Mutating a minibinder against TRM112-like protein

The target is multifunctional methyltransferase subunit TRM112-like protein.

Target sequence: MKLLTHNMLTSHVKGVTKGYPLIIKATEVKVNELDFNAQFVSRMIPKLEWPALVQAAEWLGQSQELPDTLIPDYENDEEFLRKVHRVLLEVEVIEGCLQCPESGREFPISKGVPNMLLNEGE

Starting binder, 70 residues: QKKKKSSAELRREIYERYKKRLLSISKRFDSFVKDFLDDDDDEIKENVFELYLEVSKIKERIIARLKELQ

The two are predicted to dock like this:
């Protein structure tokens, strides 16, 4: 699971209203090098829930890569865009779980794919 | 008097919950990629496609469950 995908995922457990971001409990993480495209990264940034991405990075030991708030003129800062690219696209959670922050419900991650199925009666 | 849910009513409620989850994931994906859909840059097209493939793997389990609940 890439952190770009994590930014999209919300808990839909019955009765939960604050199921975002999902807590990451990783047991296996890989970093896969990918070609950097500054235009893709810079255009993606305003679509992200930035605080959720920073929190996800902290859970994966990547907290020193990203500031708590977006920097001014980040579109022209290649060093910053490369850090976002690394955290957003190259860090992958292979094994672990995602946890709803309100209910505590866990969704397993296996082979890089979170299983978002609900238990019976959820 | 409390109403007992039939098997059909329970199945329909579970179906609607999975449908809502599927629509939520699809809506977030669409909002992320909509501004790239007309882009002719091959690297941007590749990045959008890789995101689509990852999101599709997550959606496949939900889609399979929805088919079982029909």
């Amino acid at each position: 699971m890439k952190l770009l995908t994590h930014n999209m995922l919300t808990s839909h457990v019955k009765g939960v209203t604050k199921g975002y971001p999902l807590i990451i409990k990783a047991t296996e993480v890989k970093v896969n090098e990918l070609d950097f495209n500054a235009q893709f990264v810079s255009r993606m940034i305003p679509k992200l829930e930035w605080p959720a991405l920073v929190q996800a990075a902290e859970w994966l030991g990547q907290s020193q890569e990203l500031p708590d708030t977006l920097i001014p003129d980040y579109e022209n800062d290649e060093e910053f865009l490369r850090k976002v690219h690394r955290v957003l696209l190259e860090v992958e959670v292979i094994e672990g779980c995602l946890q709803c922050p309100e209910s505590g419900r866990e969704f397993p991650i296996s082979k890089g794919v979170p299983n978002m199925l609900l238990n019976e009666g959820e | 008097q409390k109403k007992k849910k039939s098997s059909a009513e329970l199945r329909r409620e579970i179906y609607e919950r999975y449908k809502k989850r599927l629509l939520s994931i699809s809506k977030r994906f669409d909002s992320f990629v909509k501004d790239f859909l007309d882009d002719d840059d091959d690297e941007i097209k590749e990045n959008v496609f890789e995101l689509y493939l990852e999101v599709s793997k997550i959606k496949e389990r939900i889609i399979a469950r929805l088919k079982e609940l029909q």

All structures and effects described here are model predictions, and none has been checked by experiment.

Step 1. What do the binder mutations R28I and F36W do to its predicted affinity for the target?

Result: They lower it sharply. In the starting design's first helix, Arg28 hydrogen-bonds to the backbone of target Asn7, and Phe36 rests against target Phe40, Arg43 and Met44. Isoleucine cannot make that bond and tryptophan may crowd the patch, but the variant has no reliable placement to inspect. The starting design remains the running best.

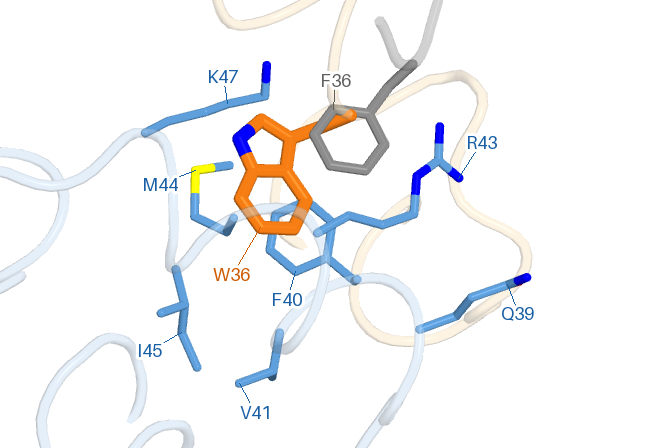
F36W overlaid on the earlier pose near target Phe40, Arg43 and Met44, with the old side chain gray, the new one orange and target residues blue. Dashes in these pictures mark polar contacts in a single prediction; the text counts only contacts that most of the models share.

Step 2. How does modelled binding shift, if at all, with Y18F and S24Q?

Result: It hardly shifts. In the first helix, Phe18 keeps tyrosine's packing on target Leu117 and Leu118 but loses the hydrogen bond to the Leu118 backbone. Gln24 reaches target His12, which serine only grazed. Loss and gain may cancel, or both may be minor. Neither mutation is kept.

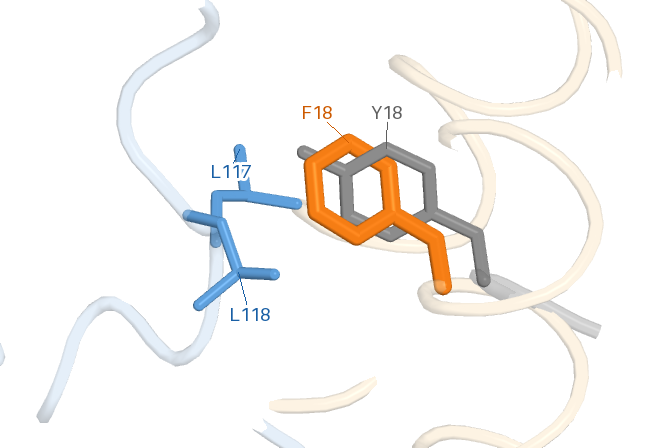
Y18F beside target Leu117 and Leu118.

Step 3. What are R28K and F32R expected to do to the interaction?

Result: They loosen it greatly, leaving no trustworthy pose. Binder Phe32, in the first helix, had nestled among target Leu4, Met8, Met44, Lys47 and Leu48. Arginine may suit that mostly greasy patch poorly, while lysine at 28 keeps the charge but lacks arginine's broad hydrogen-bonding head. Both are dropped.

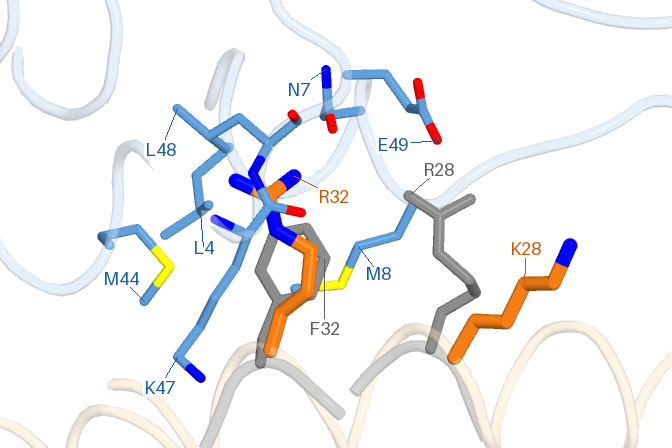
F32R and R28K overlaid on the earlier pose near target Leu4, Asn7, Met8 and Met44.

Step 4. Tighter or looser predicted binding after E43I and N47H?

Result: Tighter. Early in the second helix, Ile43 trades glutamate's hydrogen bond to target Asn37 for packing on target Asp35 and Asn37. His47 keeps asparagine's contact with target Phe40, adds Leu34 and Leu89, and hydrogen-bonds to the Asp35 backbone. Binder Asp41 and Ile44 also engage target Asn37. Fuller coverage of this loop, with less negative charge near it, plausibly explains the gain. This pair becomes the running best.

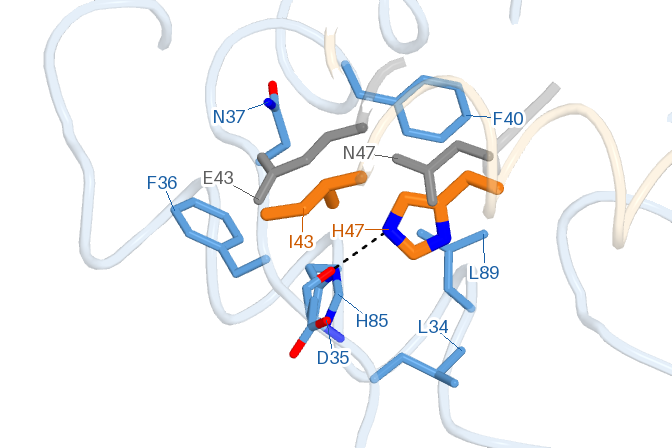
N47H and E43I among target Leu34, Asp35, Asn37, Phe40 and Leu89.

Step 5. In the model, does the variant with F32W and R61H hold the target more tightly?

Result: Seemingly not; its grip stays similar. Trp32 retains phenylalanine's contacts and adds target Asn7, so a larger ring fits. Late in the second helix, His61 keeps arginine's contact with target Asn115 but gives up Leu117. The running best is unchanged.

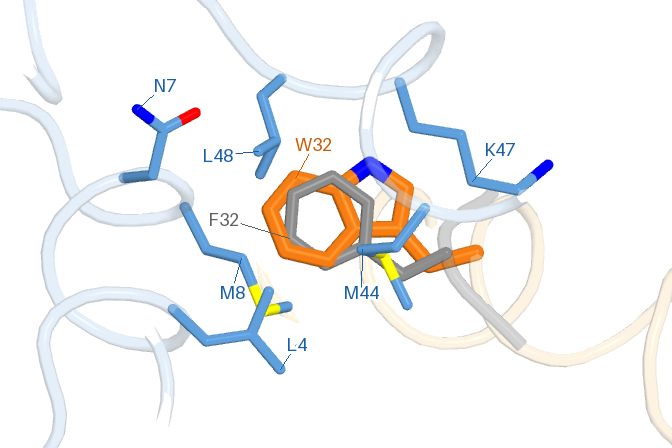
F32W amid target Leu4, Asn7, Met8, Met44, Lys47 and Leu48.

Step 6. Is the variant with D41M and E54R predicted to bind more strongly?

Result: No, it appears far weaker and cannot be docked with confidence. Methionine gives up the hydrogen bond from binder Asp41, in the loop between the helices, to target Asn37. In the second helix, Glu54 had hydrogen-bonded to target Thr5 and the Lys2 backbone. Arginine, a donor, probably cannot take over an acceptor's role there. Both are discarded.

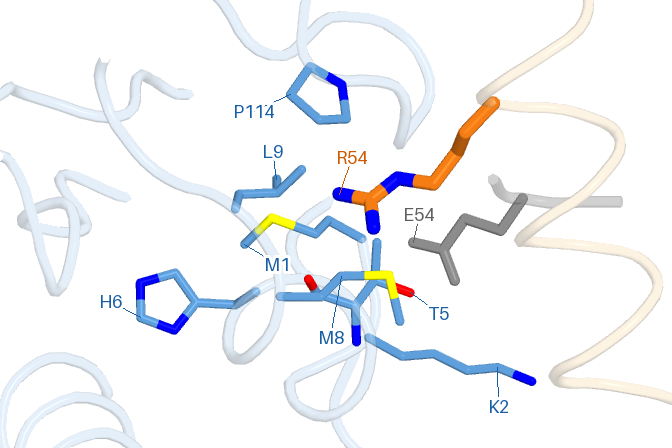
E54R overlaid on the earlier pose near target Met1, Lys2 and Thr5.

Step 7. What do V48L and R61Q do to computed affinity?

Result: Nothing meaningful. Leu48, in the second helix, packs against target Phe40, which valine only brushed. Gln61 still touches target Leu117 and exchanges the Asn115 contact for hydrogen bonds to the Pro114 and Met116 backbone. The added contacts bring no evident benefit, and neither mutation is retained.

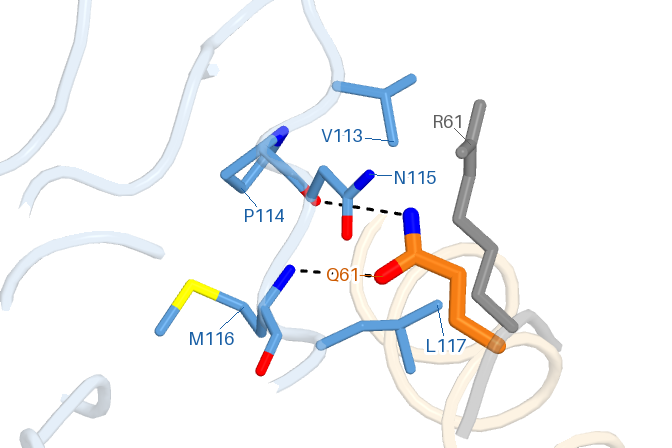
R61Q beside target Pro114, Met116 and Leu117.

Step 8. How does predicted binding shift when R61Q comes with Y18Q instead?

Result: It stays level. Gln18 reproduces tyrosine's packing on target Leu117 and Leu118 and its backbone hydrogen bond, suggesting that a ring is optional. Gln61 now only leans on target Leu117, so its earlier hydrogen bonds look unreliable. The running best stands.

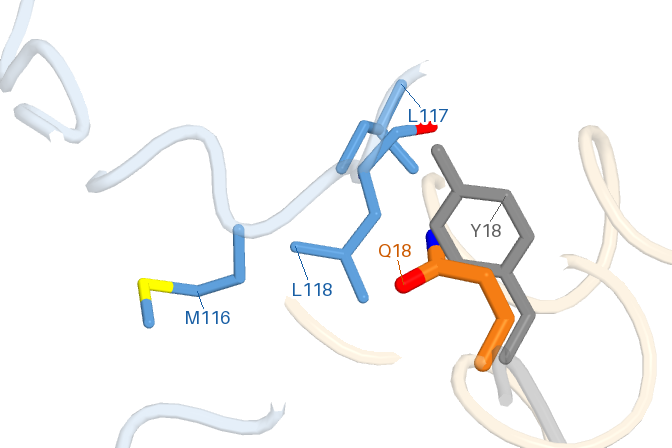
Y18Q beside target Met116, Leu117 and Leu118.

Step 9. What do I14D and E54Y do to the modelled interaction?

Result: They loosen it severely. Position 14, in the first helix, only skims target Glu120 before and after, though aspartate brings a like charge. Tyr54 spreads onto target Gly112 and Val113 and bonds to the Met1 and Gly112 backbone, but loses glutamate's bonds to Lys2 and Thr5. Binder Val55 also leaves target Met8. The new contacts seem not to compensate, and the pair is set aside.

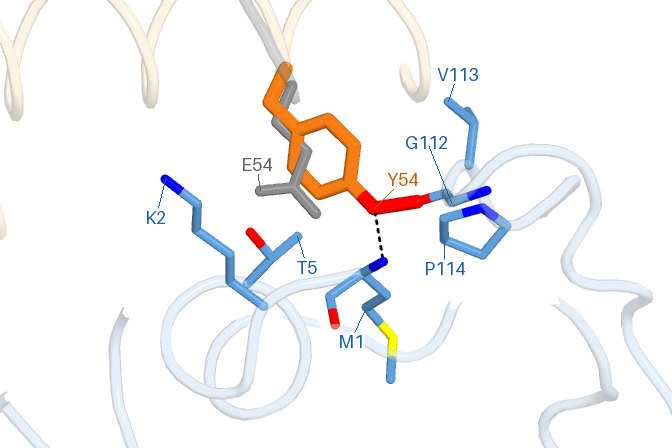
E54Y among target Met1, Lys2, Thr5, Gly112 and Val113.

Step 10. Tighter or looser computed binding after L51F and R61N?

Result: Tighter. Midway along the second helix, Phe51 keeps leucine's contacts with target Leu4 and Met8 and adds Thr5, while Asn61 mostly withdraws from target Asn115 and Leu117. Binder Ile14 and Tyr18 pick up target Glu120, although a few first-helix contacts lapse. The ring may cover this hydrophobic surface better, but neither mutation is tested alone. Both join the running best.

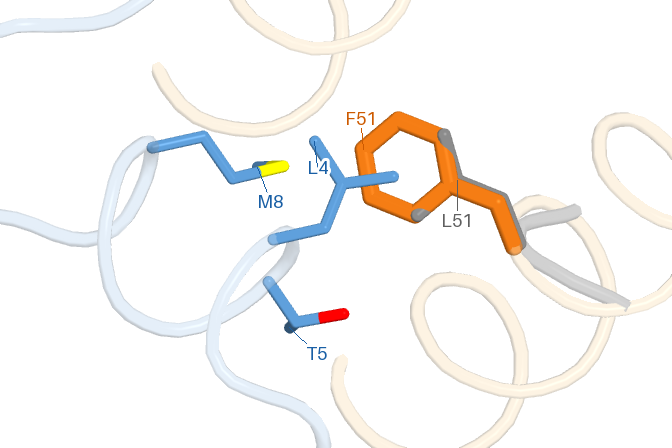
L51F against target Leu4, Thr5 and Met8.

Step 11. Is the variant with F51M and E54R expected to hold on more tightly?

Result: Seemingly not; its grip loosens. Met51 touches target Leu4 and Met44 but leaves Thr5 and Met8. Arg54 forms a salt bridge with target Glu92, yet sits near the positive Lys2 and loses both of glutamate's hydrogen bonds. The bridge apparently cannot cover the combined losses, so neither is kept.

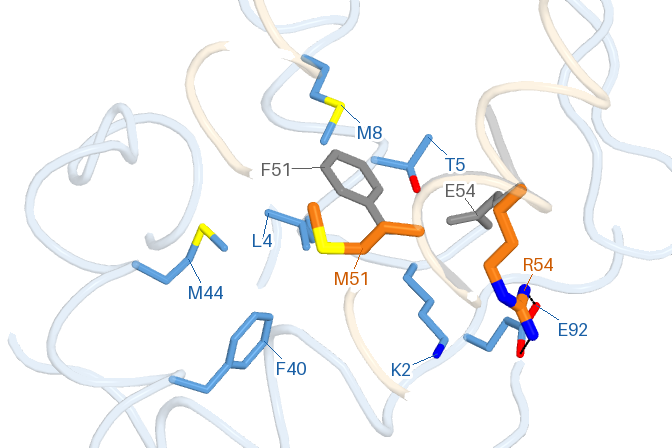
E54R and F51M near target Lys2, Leu4, Met44 and Glu92.

Step 12. Is the variant with F32K and E54D predicted to bind more strongly?

Result: No, it appears much weaker. Lys32 packs on target Met8 and bonds to its backbone, but loses Leu4. The shorter Asp54 replaces glutamate's hydrogen bonds with a salt bridge to target Lys2. The whole binder shifts, perhaps because two holds on the start of the target chain change together. Both are dropped.

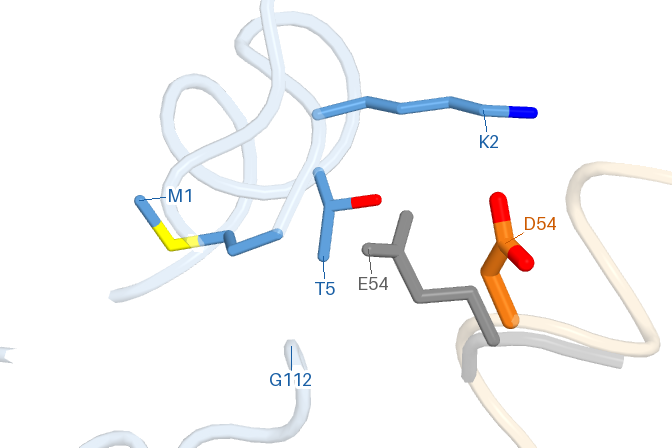
E54D near target Met1, Lys2 and Thr5.

Step 13. What does F32K do to predicted affinity when paired with Y18H?

Result: Affinity holds steady. Lys32 now lies along target Met8 and Met44 and hydrogen-bonds to Asn7 and the Lys47 backbone. His18 keeps tyrosine's hold on target Leu118 while releasing Leu117 and Glu120. Lysine can therefore be accommodated at 32, and it is unlikely to explain step 12 alone. The running best stays.

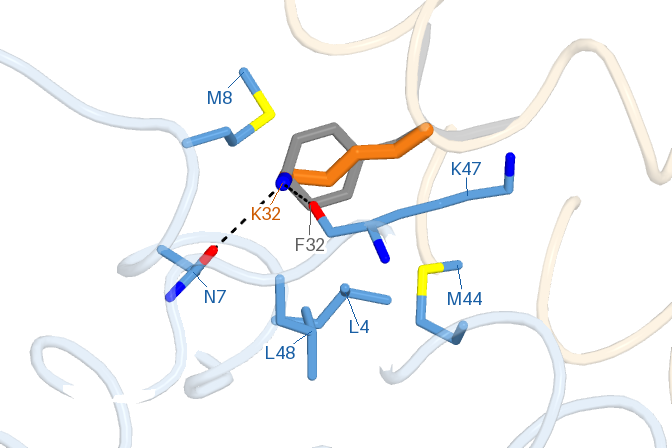
F32K near target Asn7, Met8, Met44 and Lys47.

Step 14. How does modelled binding shift with R11K and K57P?

Result: It shifts downward. Position 11, in the first helix, has no lasting target contact with either residue. Pro57 touches target Val113 as lysine did, and binder Tyr18 loses target Glu120. The contacts explain little; proline, lacking a backbone hydrogen-bond donor, may strain the second helix. Neither goes forward.

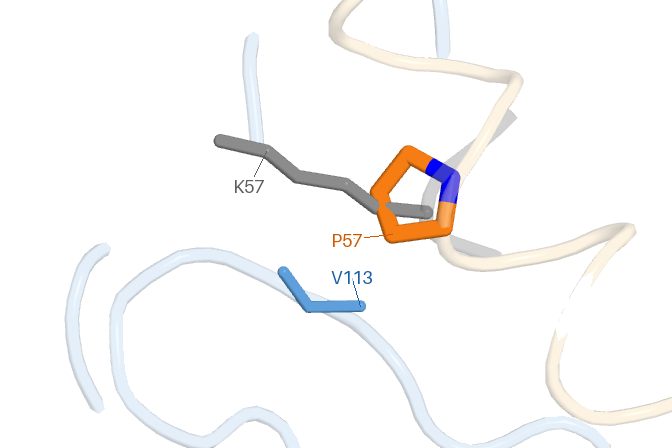
K57P beside target Val113.

Step 15. What are R28L and K57A predicted to do to the interaction?

Result: They loosen it drastically, and the binder's position becomes uncertain. In the running best, Arg28 bonds to the target Met8 backbone and lies against Met8 and Thr10. Leucine cannot supply that bond, and alanine shortens the side chain facing target Val113. Every Arg28 replacement tried has fared this way, which implicates it, though each had a partner mutation. The pair is discarded.

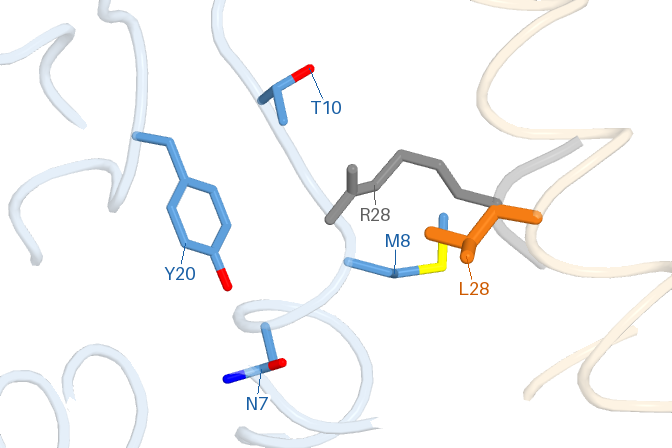
R28L overlaid on the earlier pose near target Asn7, Met8 and Thr10.

Step 16. Tighter or looser expected binding after R11K and R21M?

Result: Neither, really. Lys11 again stays clear of the target. In the first helix, Met21 keeps arginine's packing on target His12 and Leu118 but loses Met116 and its backbone hydrogen bond, which seems dispensable. Binder Tyr18 again releases target Glu120, so proline looks the likelier cause in step 14. The running best is unchanged.

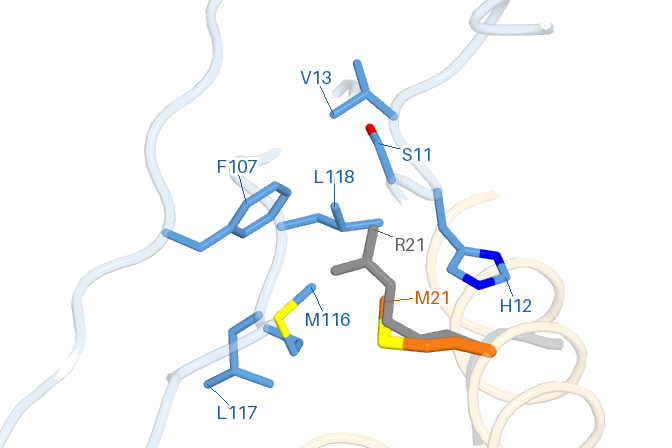
R21M near target His12, Met116 and Leu118.

Step 17. In the model, does the variant with S24L and E54D hold on more tightly?

Result: Seemingly not; its grip is similar. Leu24 replaces serine's hydrogen bond to target His12 with packing, and Asp54 again pairs with target Lys2. Since F32K and E54D are each tolerated with another partner, the loss in step 12 probably reflects their combination. Neither mutation here is adopted.

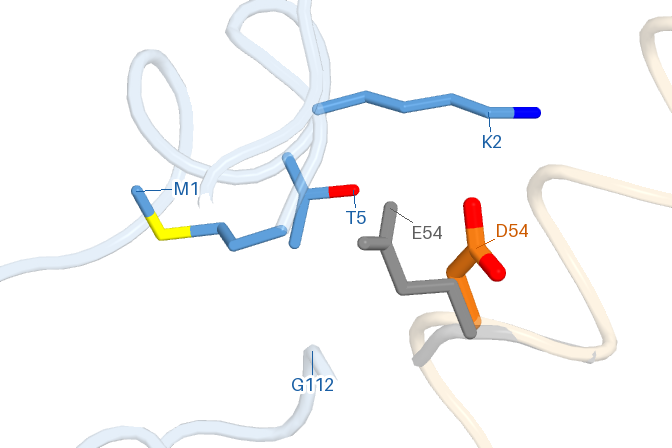
E54D beside target Lys2, with Met1 and Thr5 also shown.

Step 18. Is the variant with E13D and D39E predicted to bind more strongly?

Result: No, it appears comparable. Position 13, in the first helix, stays off the target, while Glu39 in the binder's loop preserves aspartate's salt bridge to target Arg43. Charge seems to matter more than length here. The running best stands.

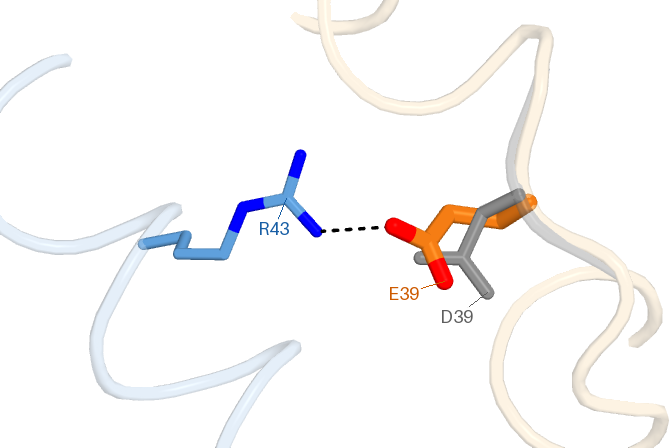
D39E beside target Arg43.

Step 19. What do D41L and K57E do to computed affinity?

Result: They lower it steeply. Leu41 loses aspartate's hydrogen bond to target Asn37, Glu57 loses lysine's contact with target Val113, and binder Ile43 leaves target Asp35. Either mutation could be responsible, and both are dropped.

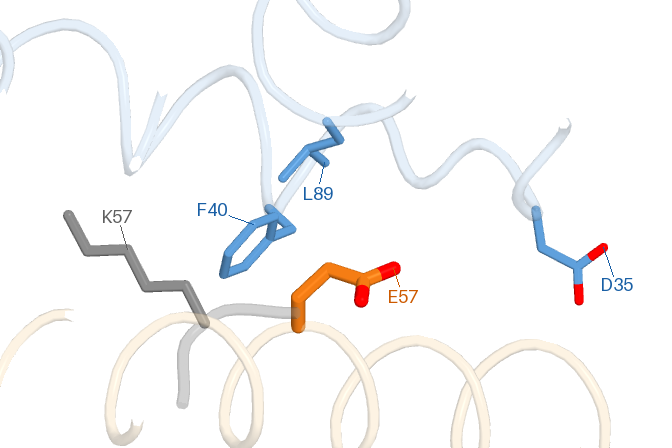
K57E with the old binder overlaid on the new pose, showing target Asp35, Phe40 and Leu89.

The overall best is the step 10 design, carrying E43I, N47H, L51F and R61N. It has a confidently modelled interface and is predicted to bind far better than the start.

Final binder: QKKKKSSAELRREIYERYKKRLLSISKRFDSFVKDFLDDDDDIIKEHVFEFYLEVSKIKENIIARLKELQ

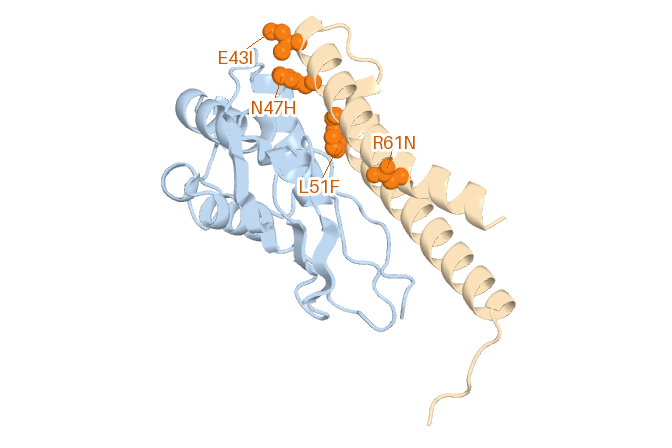
The final complex, with the target pale blue, the binder pale orange and side chains that differ from the start as orange spheres.

What does this target want from a binder? The predictions favor hydrophobic cover for target Leu4, Met8, Phe40 and Met44, supplied by binder Phe32, Phe36 and Phe51. They also favor binder Ile43 and His47 against the target loop from Leu34 to Asn37, combining packing with a backbone hydrogen bond.

Around that core, they favor arginine at binder position 28 to bond to the target backbone, an acid at 54 near target Lys2 and Thr5, Asp41 facing target Asn37, and Lys57 against target Val113. Either acid serves at 39, opposite target Arg43. Binder positions 18, 21, 24 and 61 appear more forgiving.

The predictions argue against replacing binder Arg28, placing arginine or tyrosine at 54, making 41 hydrophobic, putting proline in the second helix, or combining Lys32 with Asp54. Because every mutation came in a pair, these position-by-position preferences remain inferences.